Mutations in a nanobody designed against a cupin type-2 domain-containing protein

Target, a bacterial cupin type-2 domain-containing protein: MEIIKMDQLKGTERWEGITVKKILKNEDTQVMNLVLQPGDKVPEHSVPVNVFFYIVEGKGTLRIGDEKKVVEAKDIIPCTPNTKMSLQADQGEKFVVLNIKTPSL

Starting nanobody, numbered sequentially along the chain: QVQLVESGGGSVQAGGSLRLSCAASGSTSSILAMGWFRQAPGKEREGVAALIKRIGGTYYADSVKGRFTVSLDNAKNTVYLQMNSLKPEDTALYYCAAITLKGWDDFYADEYDYWGQGTQVTVSA

This is the structural model for those sequences.
């Protein structure tokens, strides 16, 4: 049985200060952990697969399509294929999420 | 590093058909997915259809399901959009786009990073 401990992974930097951690990837599933510092933003983008976000820690704002909502720990936010999405951490709060793609590209 | 060229746009009456082509050149082996997008005047660009090369999976916007078909000719590095039963609301500038492998690691293949110039589709009532 493999156990992946997110806090023991270093990750790499994207989007000027956001830490991205590779959790797992196979043909059916890709999981990334995104660690946003207060006020950090993942720019608008889209992918041609289903995406889910799970909020691990903190508060932030997600835009999914034309909707924009404040989200918090334990929230799950689905995003259908080719729907635009962006994320922003609240000011003064670290914002930690999982991004899950099914299938992988 | 990848170039995308659309063709096949034009004017058609409602109920008609058009076939768009998107020829890819350059580092085409790096392409993981190709998509079609459209933008009508005064509207935001929206995804229409996509194809994932590894598995052949396709996705369609609800507004075009059953009317549009995306397909790939690997030998020509060309993706097609067959548009049937066209409606005036399908009038838009249509773009081809690609998601490519970024460097050594496909974990970061999560955005359309190459875009064509667009081809106009006009559907009259």
């Amino acid at each position: 049985m493999e156990i992946i401990k997110m806090d023991q992974l270093k990750g790499t930097e994207r989007w000027e200060g956001i830490t991205v951690k590779k959790i797992l990837k196979n043909e059916d599933t890709q999981v990334m952990n995104l660690v946003l510092q207060p006020g950090d933003k993942v720019p608008e983008h889209s992918v041609p697969v289903n995406v889910f976000f799970y909020i691990v820690e903190g508060k932030g704002t997600l835009r999914i399509g034309d909707e924009k909502k404040v989200v918090e720990a334990k929230d799950i936010i689905p995003c259908t294929p080719n729907t635009k999405m962006s994320l922003q951490a609240d000011q003064g709060e670290k914002f930690v999420v999982l991004n899950i793609k099914t299938p992988s590209l | 590093q990848v170039q995308l060229v659309e063709s096949g746009g034009g004017s058609v009456q409602a109920g008609g058909s058009l076939r768009l082509s998107c020829a890819a050149s350059g580092s085409t082996s790096s392409i993981l997915a190709m998509g079609w997008f459209r933008q009508a005047p005064g509207k935001e660009r929206e995804g229409v259809a996509a194809l994932i090369k590894r598995i052949g999976g396709t996705y369609y916007a609800d507004s075009v399901k059953g009317r549009f078909t995306v397909s790939l000719d690997n030998a020509k590095n060309t993706v097609y959009l067959q548009m049937n039963s066209l409606k005036p609301e399908d009038t838009a500038l249509y773009y081809c786009a690609a998601i490519t492998l970024k460097g050594w690691d496909d974990f970061y293949a999560d955005e359309y990073d190459y875009w064509g110039q667009g081809t106009q589709v006009t559907v009259s009532a």

All structures and outcomes here are computed predictions, and none has been checked by experiment.

The first mutant carries Ala50→Val in the binder's CDR2, where the alanine rests against target Pro48. The predicted verdict is a large loss. The complex can no longer be modelled reliably, perhaps because a side chain that branches so near the backbone has no room beside the proline. The starting design remains the current lead.

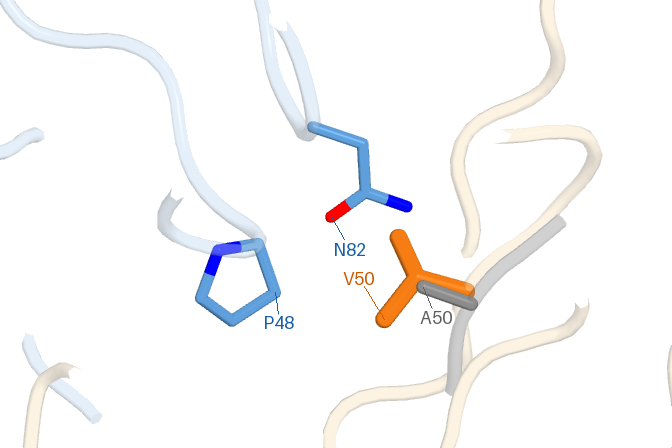
Ala50→Val beside target Pro48 and Asn82, with the old side chain gray, the new one orange and target residues blue. These views use one predicted model apiece and draw its polar contacts as dashes; the discussion ignores those that don't recur across predictions.

Glu111→Arg reverses the charge of a CDR3 residue that only grazes target His45, Ser46 and Val47. With it, the binder forms a modelled interaction that about matches the current lead's. The arginine leans on target His45 but brings its positive charge near target Arg14, while binder Lys102 ceases to sit close to that residue. These effects may cancel, and the mutation is not kept.

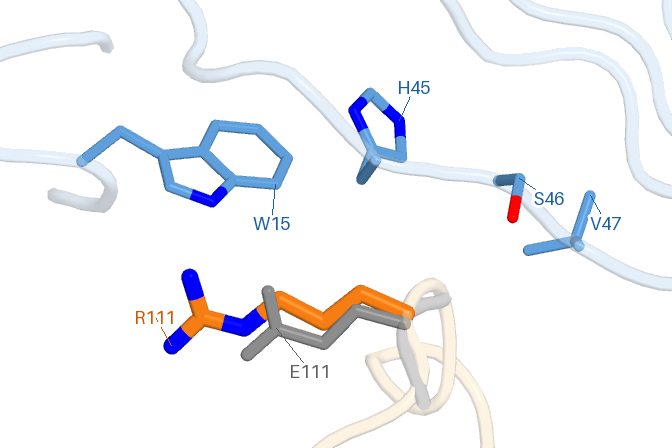
Glu111→Arg with target Trp15, His45, Ser46 and Val47.

Ile55→Phe enlarges a CDR2 residue that brushes target Pro103. With the current lead as the baseline, predicted affinity stays about level. The ring settles against Pro103, and binder Tyr59 picks up target Val49, but this extra nonpolar contact seems to add little. Ile55 stays.

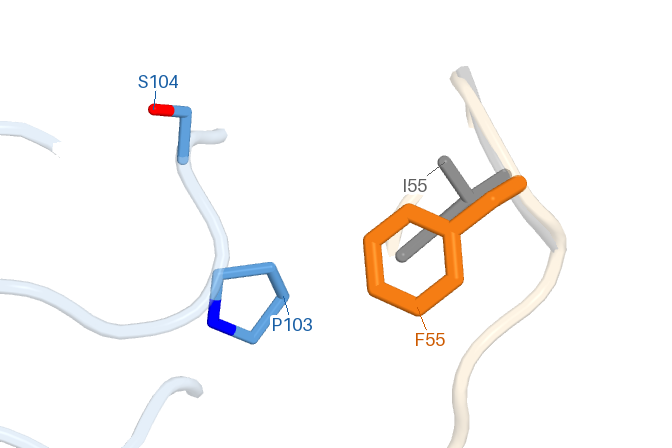
Ile55→Phe with target Pro103 and Ser104.

Tyr108→Phe removes the hydroxyl from a CDR3 tyrosine that hydrogen-bonds to target Thr12 and lies against target Arg14, Val20, Lys22 and Met32. The mutant is expected to bind neither tighter nor looser than the current lead. The ring keeps its neighbours and only the hydrogen bond goes, which suggests that this bond contributes little. The lead retains tyrosine.

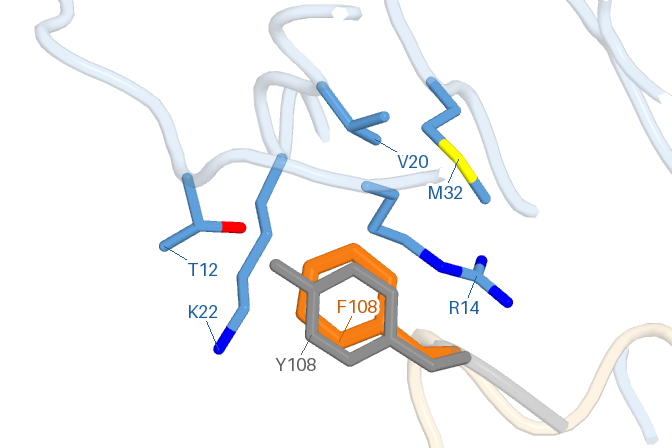
Tyr108→Phe among target Thr12, Arg14, Val20, Lys22 and Met32.

The next mutant combines Leu32→Arg, Phe107→Met and Glu111→Asn. Binder Leu32, in CDR1, has no lasting contact, and Glu111 skims the target loop around Ser46. Phe107, in CDR3, lies across target Lys22, Leu24, Lys25, Gln30 and Met32, with a backbone hydrogen bond to Gln30. Against the current lead, the computed verdict is neutral.

Arg32 finds no steady partner, and Met107 keeps the ring's contacts except for Leu24 and the hydrogen bond. Asn111 meets target His45 and hydrogen-bonds to the Ser46 backbone. Elsewhere, binder Glu44 loses its salt bridge to target Arg63, binder Ile99 leaves target Leu105, and binder Lys102 is no longer near target Arg14. Gains may offset losses, and the set is not adopted.

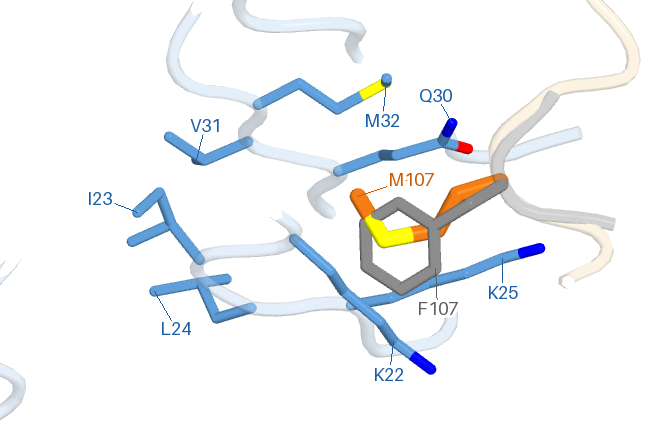
Phe107→Met with target Lys22, Leu24, Lys25, Gln30 and Met32.

Ile52→Val, Glu111→Ala and Tyr112→Leu come together. Ile52, in CDR2, contacts target Pro48 and Leu105, while Glu111 touches the target only lightly. Tyr112, in CDR3, nestles against target Ser46, Pro48 and Asn82 and hydrogen-bonds to Asn82. Carrying these mutations, the binder forms a predicted interaction far weaker than the current lead's, and they are dropped. No dependable binding mode emerges. Shrinking these side chains may leave gaps around Pro48, though this mutant cannot apportion the blame.

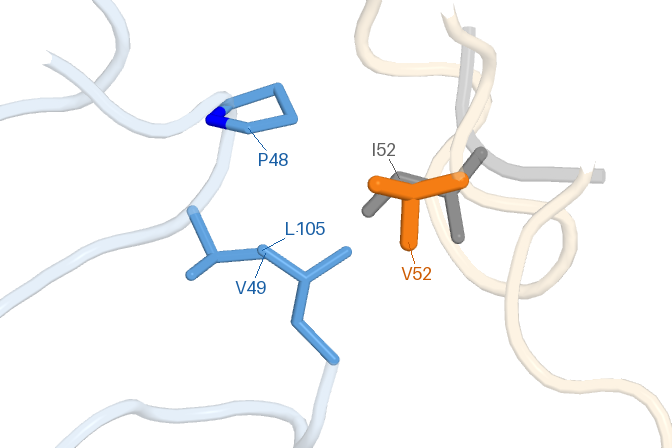
Ile52→Val with target Pro48, Val49 and Leu105.

Another mutant joins Ala50→Pro, Asp110→Gly and Tyr112→Trp. Binder Ala50 and Tyr112 both touch target Pro48, and Asp110, in CDR3, forms a salt bridge with target Arg14. Relative to the current lead, the set lowers predicted affinity and is not kept. Pro50 and Trp112 still reach Pro48, but the tryptophan lacks the tyrosine's hold on target Ser46 and Asn82, and glycine cannot pair with Arg14. Binder Glu44 also parts from target Arg63, and binder Ile99 from target Val47. Any of these losses could contribute.

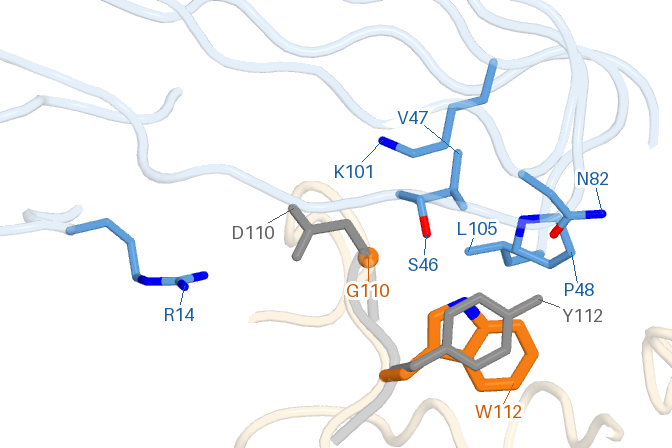
Asp110→Gly and Tyr112→Trp with target Arg14, Ser46, Val47, Pro48 and Asn82.

Tyr112→Thr alone replaces the ring that meets target Ser46, Pro48 and Asn82 with a short polar side chain. It is predicted to make a much looser binder than the current lead, so it is set aside. The nanobody's placement becomes uncertain. Threonine has a hydroxyl too, but probably can neither reach Asn82 nor cover Pro48.

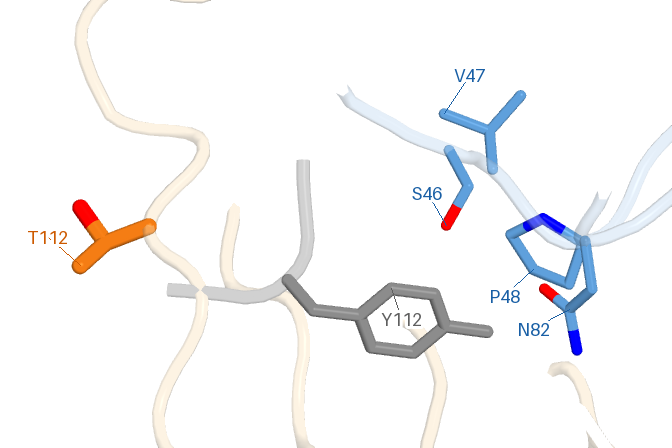
Tyr112→Thr overlaid on the current lead's pose, with target Ser46, Val47, Pro48 and Asn82.

Arg54→Tyr is made with Phe107→Tyr and Tyr112→Gln. Arg54, in CDR2, hydrogen-bonds to the backbone of target Glu27, Ser104 and Leu105. Phe107 covers the target strands bearing Lys22 and Met32, and Tyr112 sits by target Pro48 and Asn82. The modelled verdict is a large loss, and the current lead stands. There is no trustworthy structure to inspect. Removing the ring at binder position 112 could be enough, so the other mutations cannot be judged.

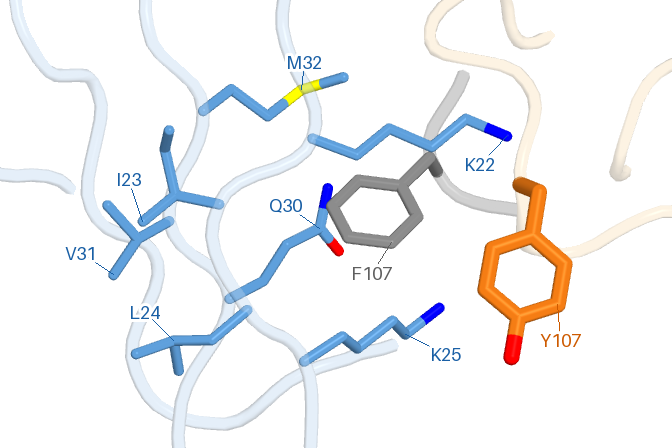
Phe107→Tyr overlaid on the current lead's pose, with target Lys22, Leu24, Lys25, Gln30 and Met32.

Asp105→Tyr, Asp110→Asn and Tyr112→Asp all fall in CDR3. The aspartates pair with target Lys22 and Arg14 respectively, and the tyrosine bonds to target Asn82. This mutant's computed interaction is far weaker than that of the current lead, which stays in place. It has no well-defined position on the target. Plausibly it suffers both from giving up salt bridges and from placing a charge by nonpolar target Pro48.

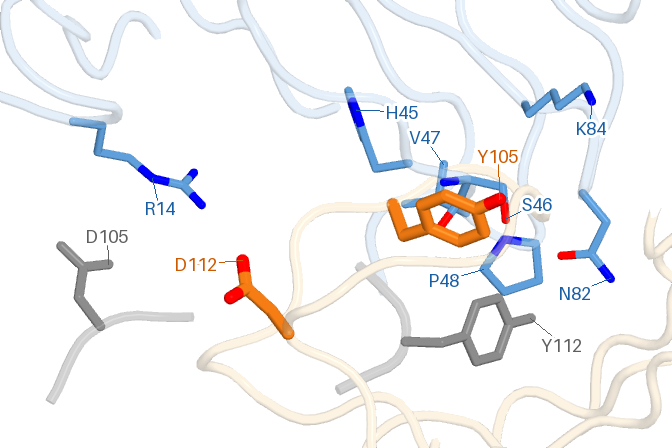
Tyr112→Asp and Asp105→Tyr overlaid on the current lead's pose, with target Arg14, Ser46, Pro48 and Asn82.

Arg54→Pro, Tyr108→Ala and Tyr112→Glu replace, in order, the arginine that bonds to the target backbone, the ring by target Val20 and Met32, and the ring by target Pro48. Predicted affinity falls far below the current lead's, and none is kept. No credible complex forms in the model. Proline cannot donate arginine's hydrogen bonds and both rings are gone, so several causes are possible.

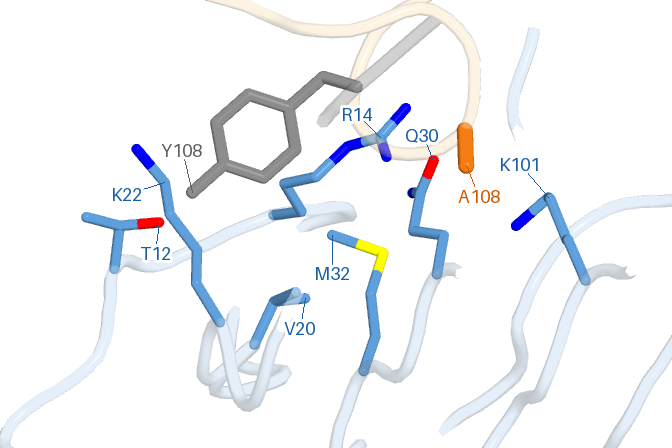
Tyr108→Ala overlaid on the current lead's pose, with target Thr12, Arg14, Val20, Lys22 and Met32.

Tyr112→Leu now appears by itself, at the contact with target Ser46, Pro48 and Asn82. The mutant is expected to bind far more loosely than the current lead and is discarded. Its binding mode is unresolved. Hydrophobic bulk apparently cannot stand in for a flat ring with a polar tip, and this mutation could by itself account for the loss seen with Ile52→Val and Glu111→Ala.

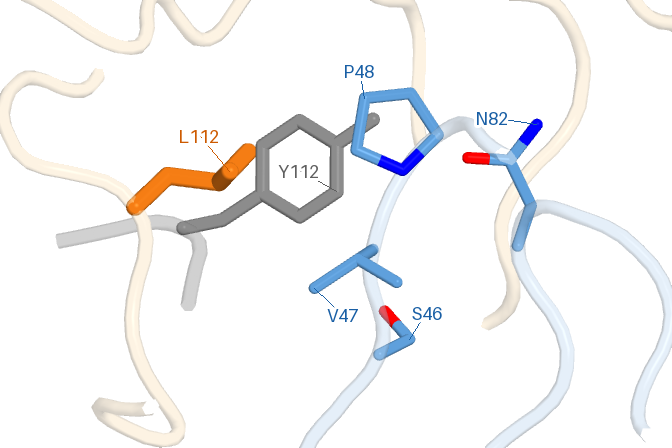
Tyr112→Leu with target Ser46, Val47, Pro48 and Asn82.

Ala50→Ser is combined with Ile99→Leu and Glu111→Asn. Ala50 touches target Pro48, Ile99 in CDR3 contacts target Val47, Pro48 and Leu105, and Glu111 grazes target His45 through Val47. The predicted verdict is a gain, and this mutant becomes the current lead.

Ser50 hydrogen-bonds to target Asn82, Leu99 keeps Val47 and Leu105, and Asn111 rests on His45 while bonding to the backbone of target Ser46. Binder Ala33, Phe37 and Asp110 gain contact with target Pro48, Asn82 and Trp15 respectively, while binder Phe107 leaves target Leu24. The new hydrogen bonds may seat the binder more snugly on these loops, but no single mutation can take the credit. Asn111 makes the same contacts in the earlier neutral mutant.

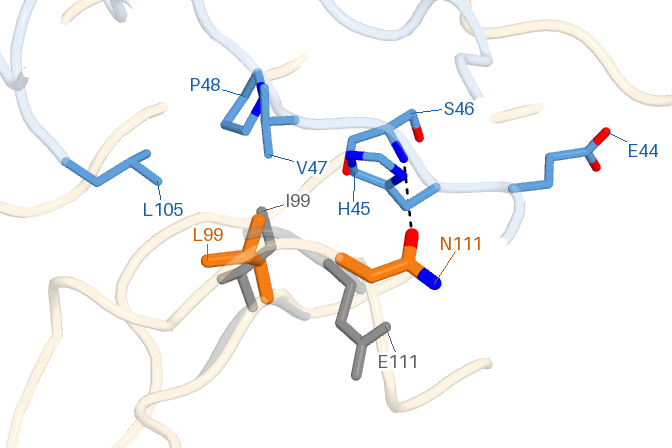
Ile99→Leu and Glu111→Asn with target His45, Ser46, Val47, Pro48 and Leu105.

Ile52→Trp, Asp105→Ser and Asp110→Trp are made on this new lead. Ile52 adjoins target Pro48 and Leu105, Asp105 pairs with target Lys22, and Asp110 pairs with target Arg14 and touches Trp15. Carrying them, the binder has a modelled interaction far weaker than the current lead's, so they go no further. It cannot be placed with any certainty. The bulky tryptophans may crowd the interface just as the salt bridges are removed.

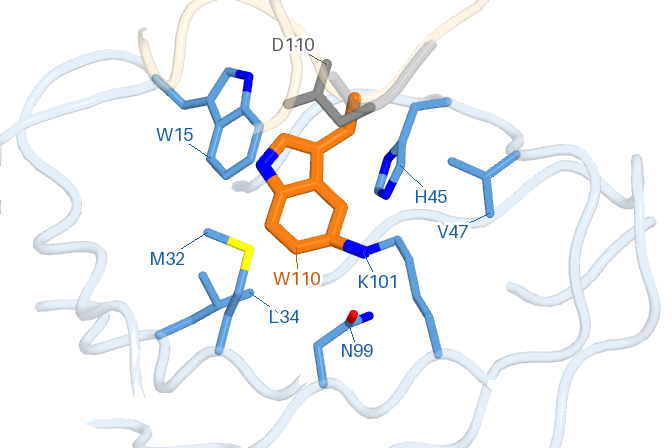
Asp110→Trp with target Trp15, Met32, His45, Val47 and Lys101.

Ser50→Thr, Ile52→Arg and Tyr112→Ala alter one cluster. Ser50 and Tyr112 bond to target Asn82, Ile52 and Tyr112 contact target Pro48, and the tyrosine now also reaches target Val47. Computed affinity drops sharply from that of the current lead, which is retained. No reliable arrangement is found. Losing the tyrosine may suffice, though threonine also branches like valine and arginine brings a charge to a nonpolar patch.

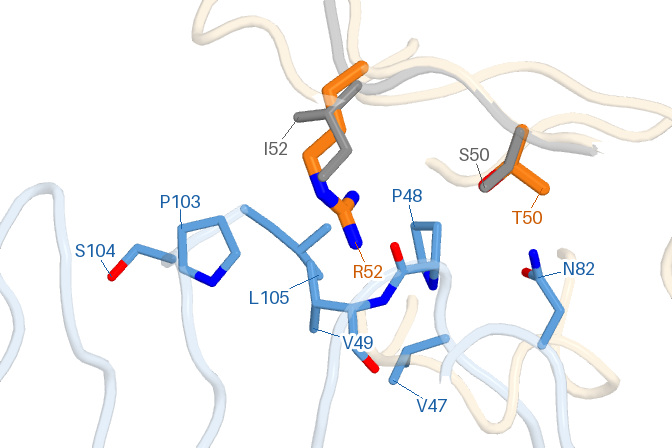
Ile52→Arg and Ser50→Thr overlaid on the current lead's pose, with target Pro48, Val49, Asn82 and Leu105.

Tyr112→Arg puts a long, charged side chain where the ring meets target Ser46, Val47, Pro48 and Asn82. The prediction is a much looser binder than the current lead, and tyrosine stays. The arginine makes only glancing contact with Pro48 and Asn82, and the nanobody shifts. Binder Trp104 lands on target Lys22, Leu24 and Lys25, while binder Arg54 and Leu99 let go of target Leu105 and Val47 respectively. The tyrosine thus appears to help position the whole interface.

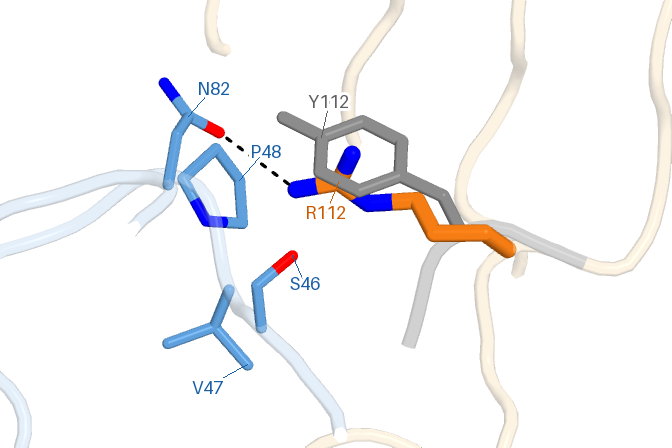
Tyr112→Arg with target Ser46, Val47, Pro48 and Asn82.

Phe107→Met is tried alone, replacing a ring that lies on target Lys22, Lys25, Gln30 and Met32 in a residue with a backbone hydrogen bond to Gln30. The computed verdict is a gain, making this the current lead. Methionine keeps the same neighbours, although the hydrogen bond disappears and binder Ile52 leaves target Leu105. The contacts do not explain the gain. A flexible chain may fit these strands better, with the benefit masked or absent in the earlier neutral combination.

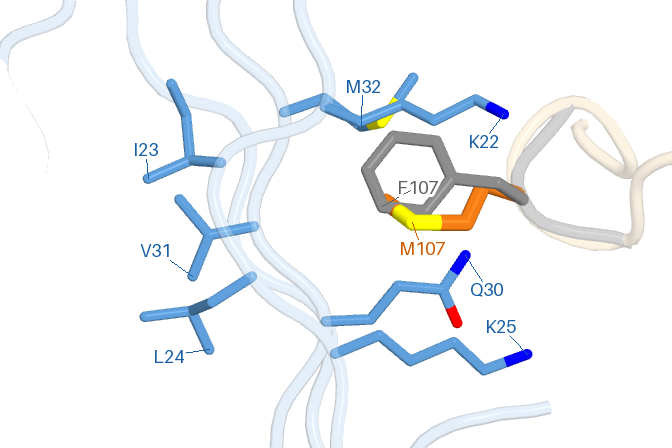
Phe107→Met with target Lys22, Lys25, Gln30 and Met32.

The best design overall carries Ala50→Ser, Ile99→Leu, Phe107→Met and Glu111→Asn. It has a confidently modelled interface and is predicted to bind far better than the starting nanobody.

Its sequence: QVQLVESGGGSVQAGGSLRLSCAASGSTSSILAMGWFRQAPGKEREGVASLIKRIGGTYYADSVKGRFTVSLDNAKNTVYLQMNSLKPEDTALYYCAALTLKGWDDMYADNYDYWGQGTQVTVSA

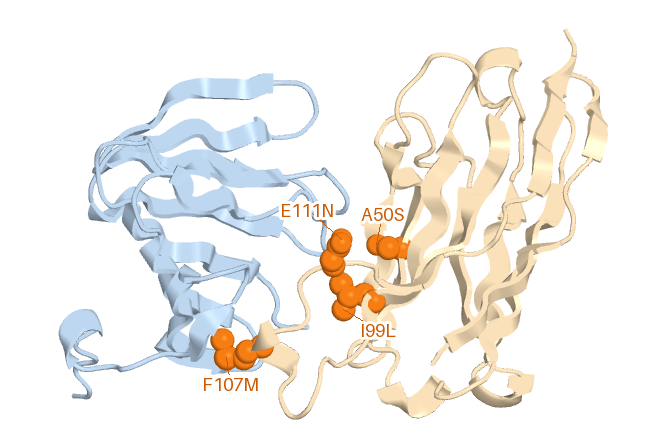
The whole final complex, with the target pale blue, the binder pale orange and side chains that differ from the start as orange spheres.

The predictions favor a binder that closely surrounds target Pro48 and Asn82. Binder Tyr112 is the clearest requirement, offering a ring to the proline and a hydrogen bond to the asparagine. Around it, the favored combination is a small polar serine at 50, aliphatic side chains at 52 and 99, and an asparagine at 111 that bonds to the target backbone. Against the target's strands, they favor methionine at binder position 107 and accept either tyrosine or phenylalanine at 108.

The best model also keeps binder Arg54 on the target backbone and pairs binder Asp105, Asp106 and Asp110 with target Lys22, Lys25 and Arg14, and binder Glu44 with target Arg63 and Lys84, although none of these is tested alone. The predictions argue against replacing Tyr112, against valine at binder position 50 and, less certainly, against removing those salt bridges or putting bulky or charged residues at position 52.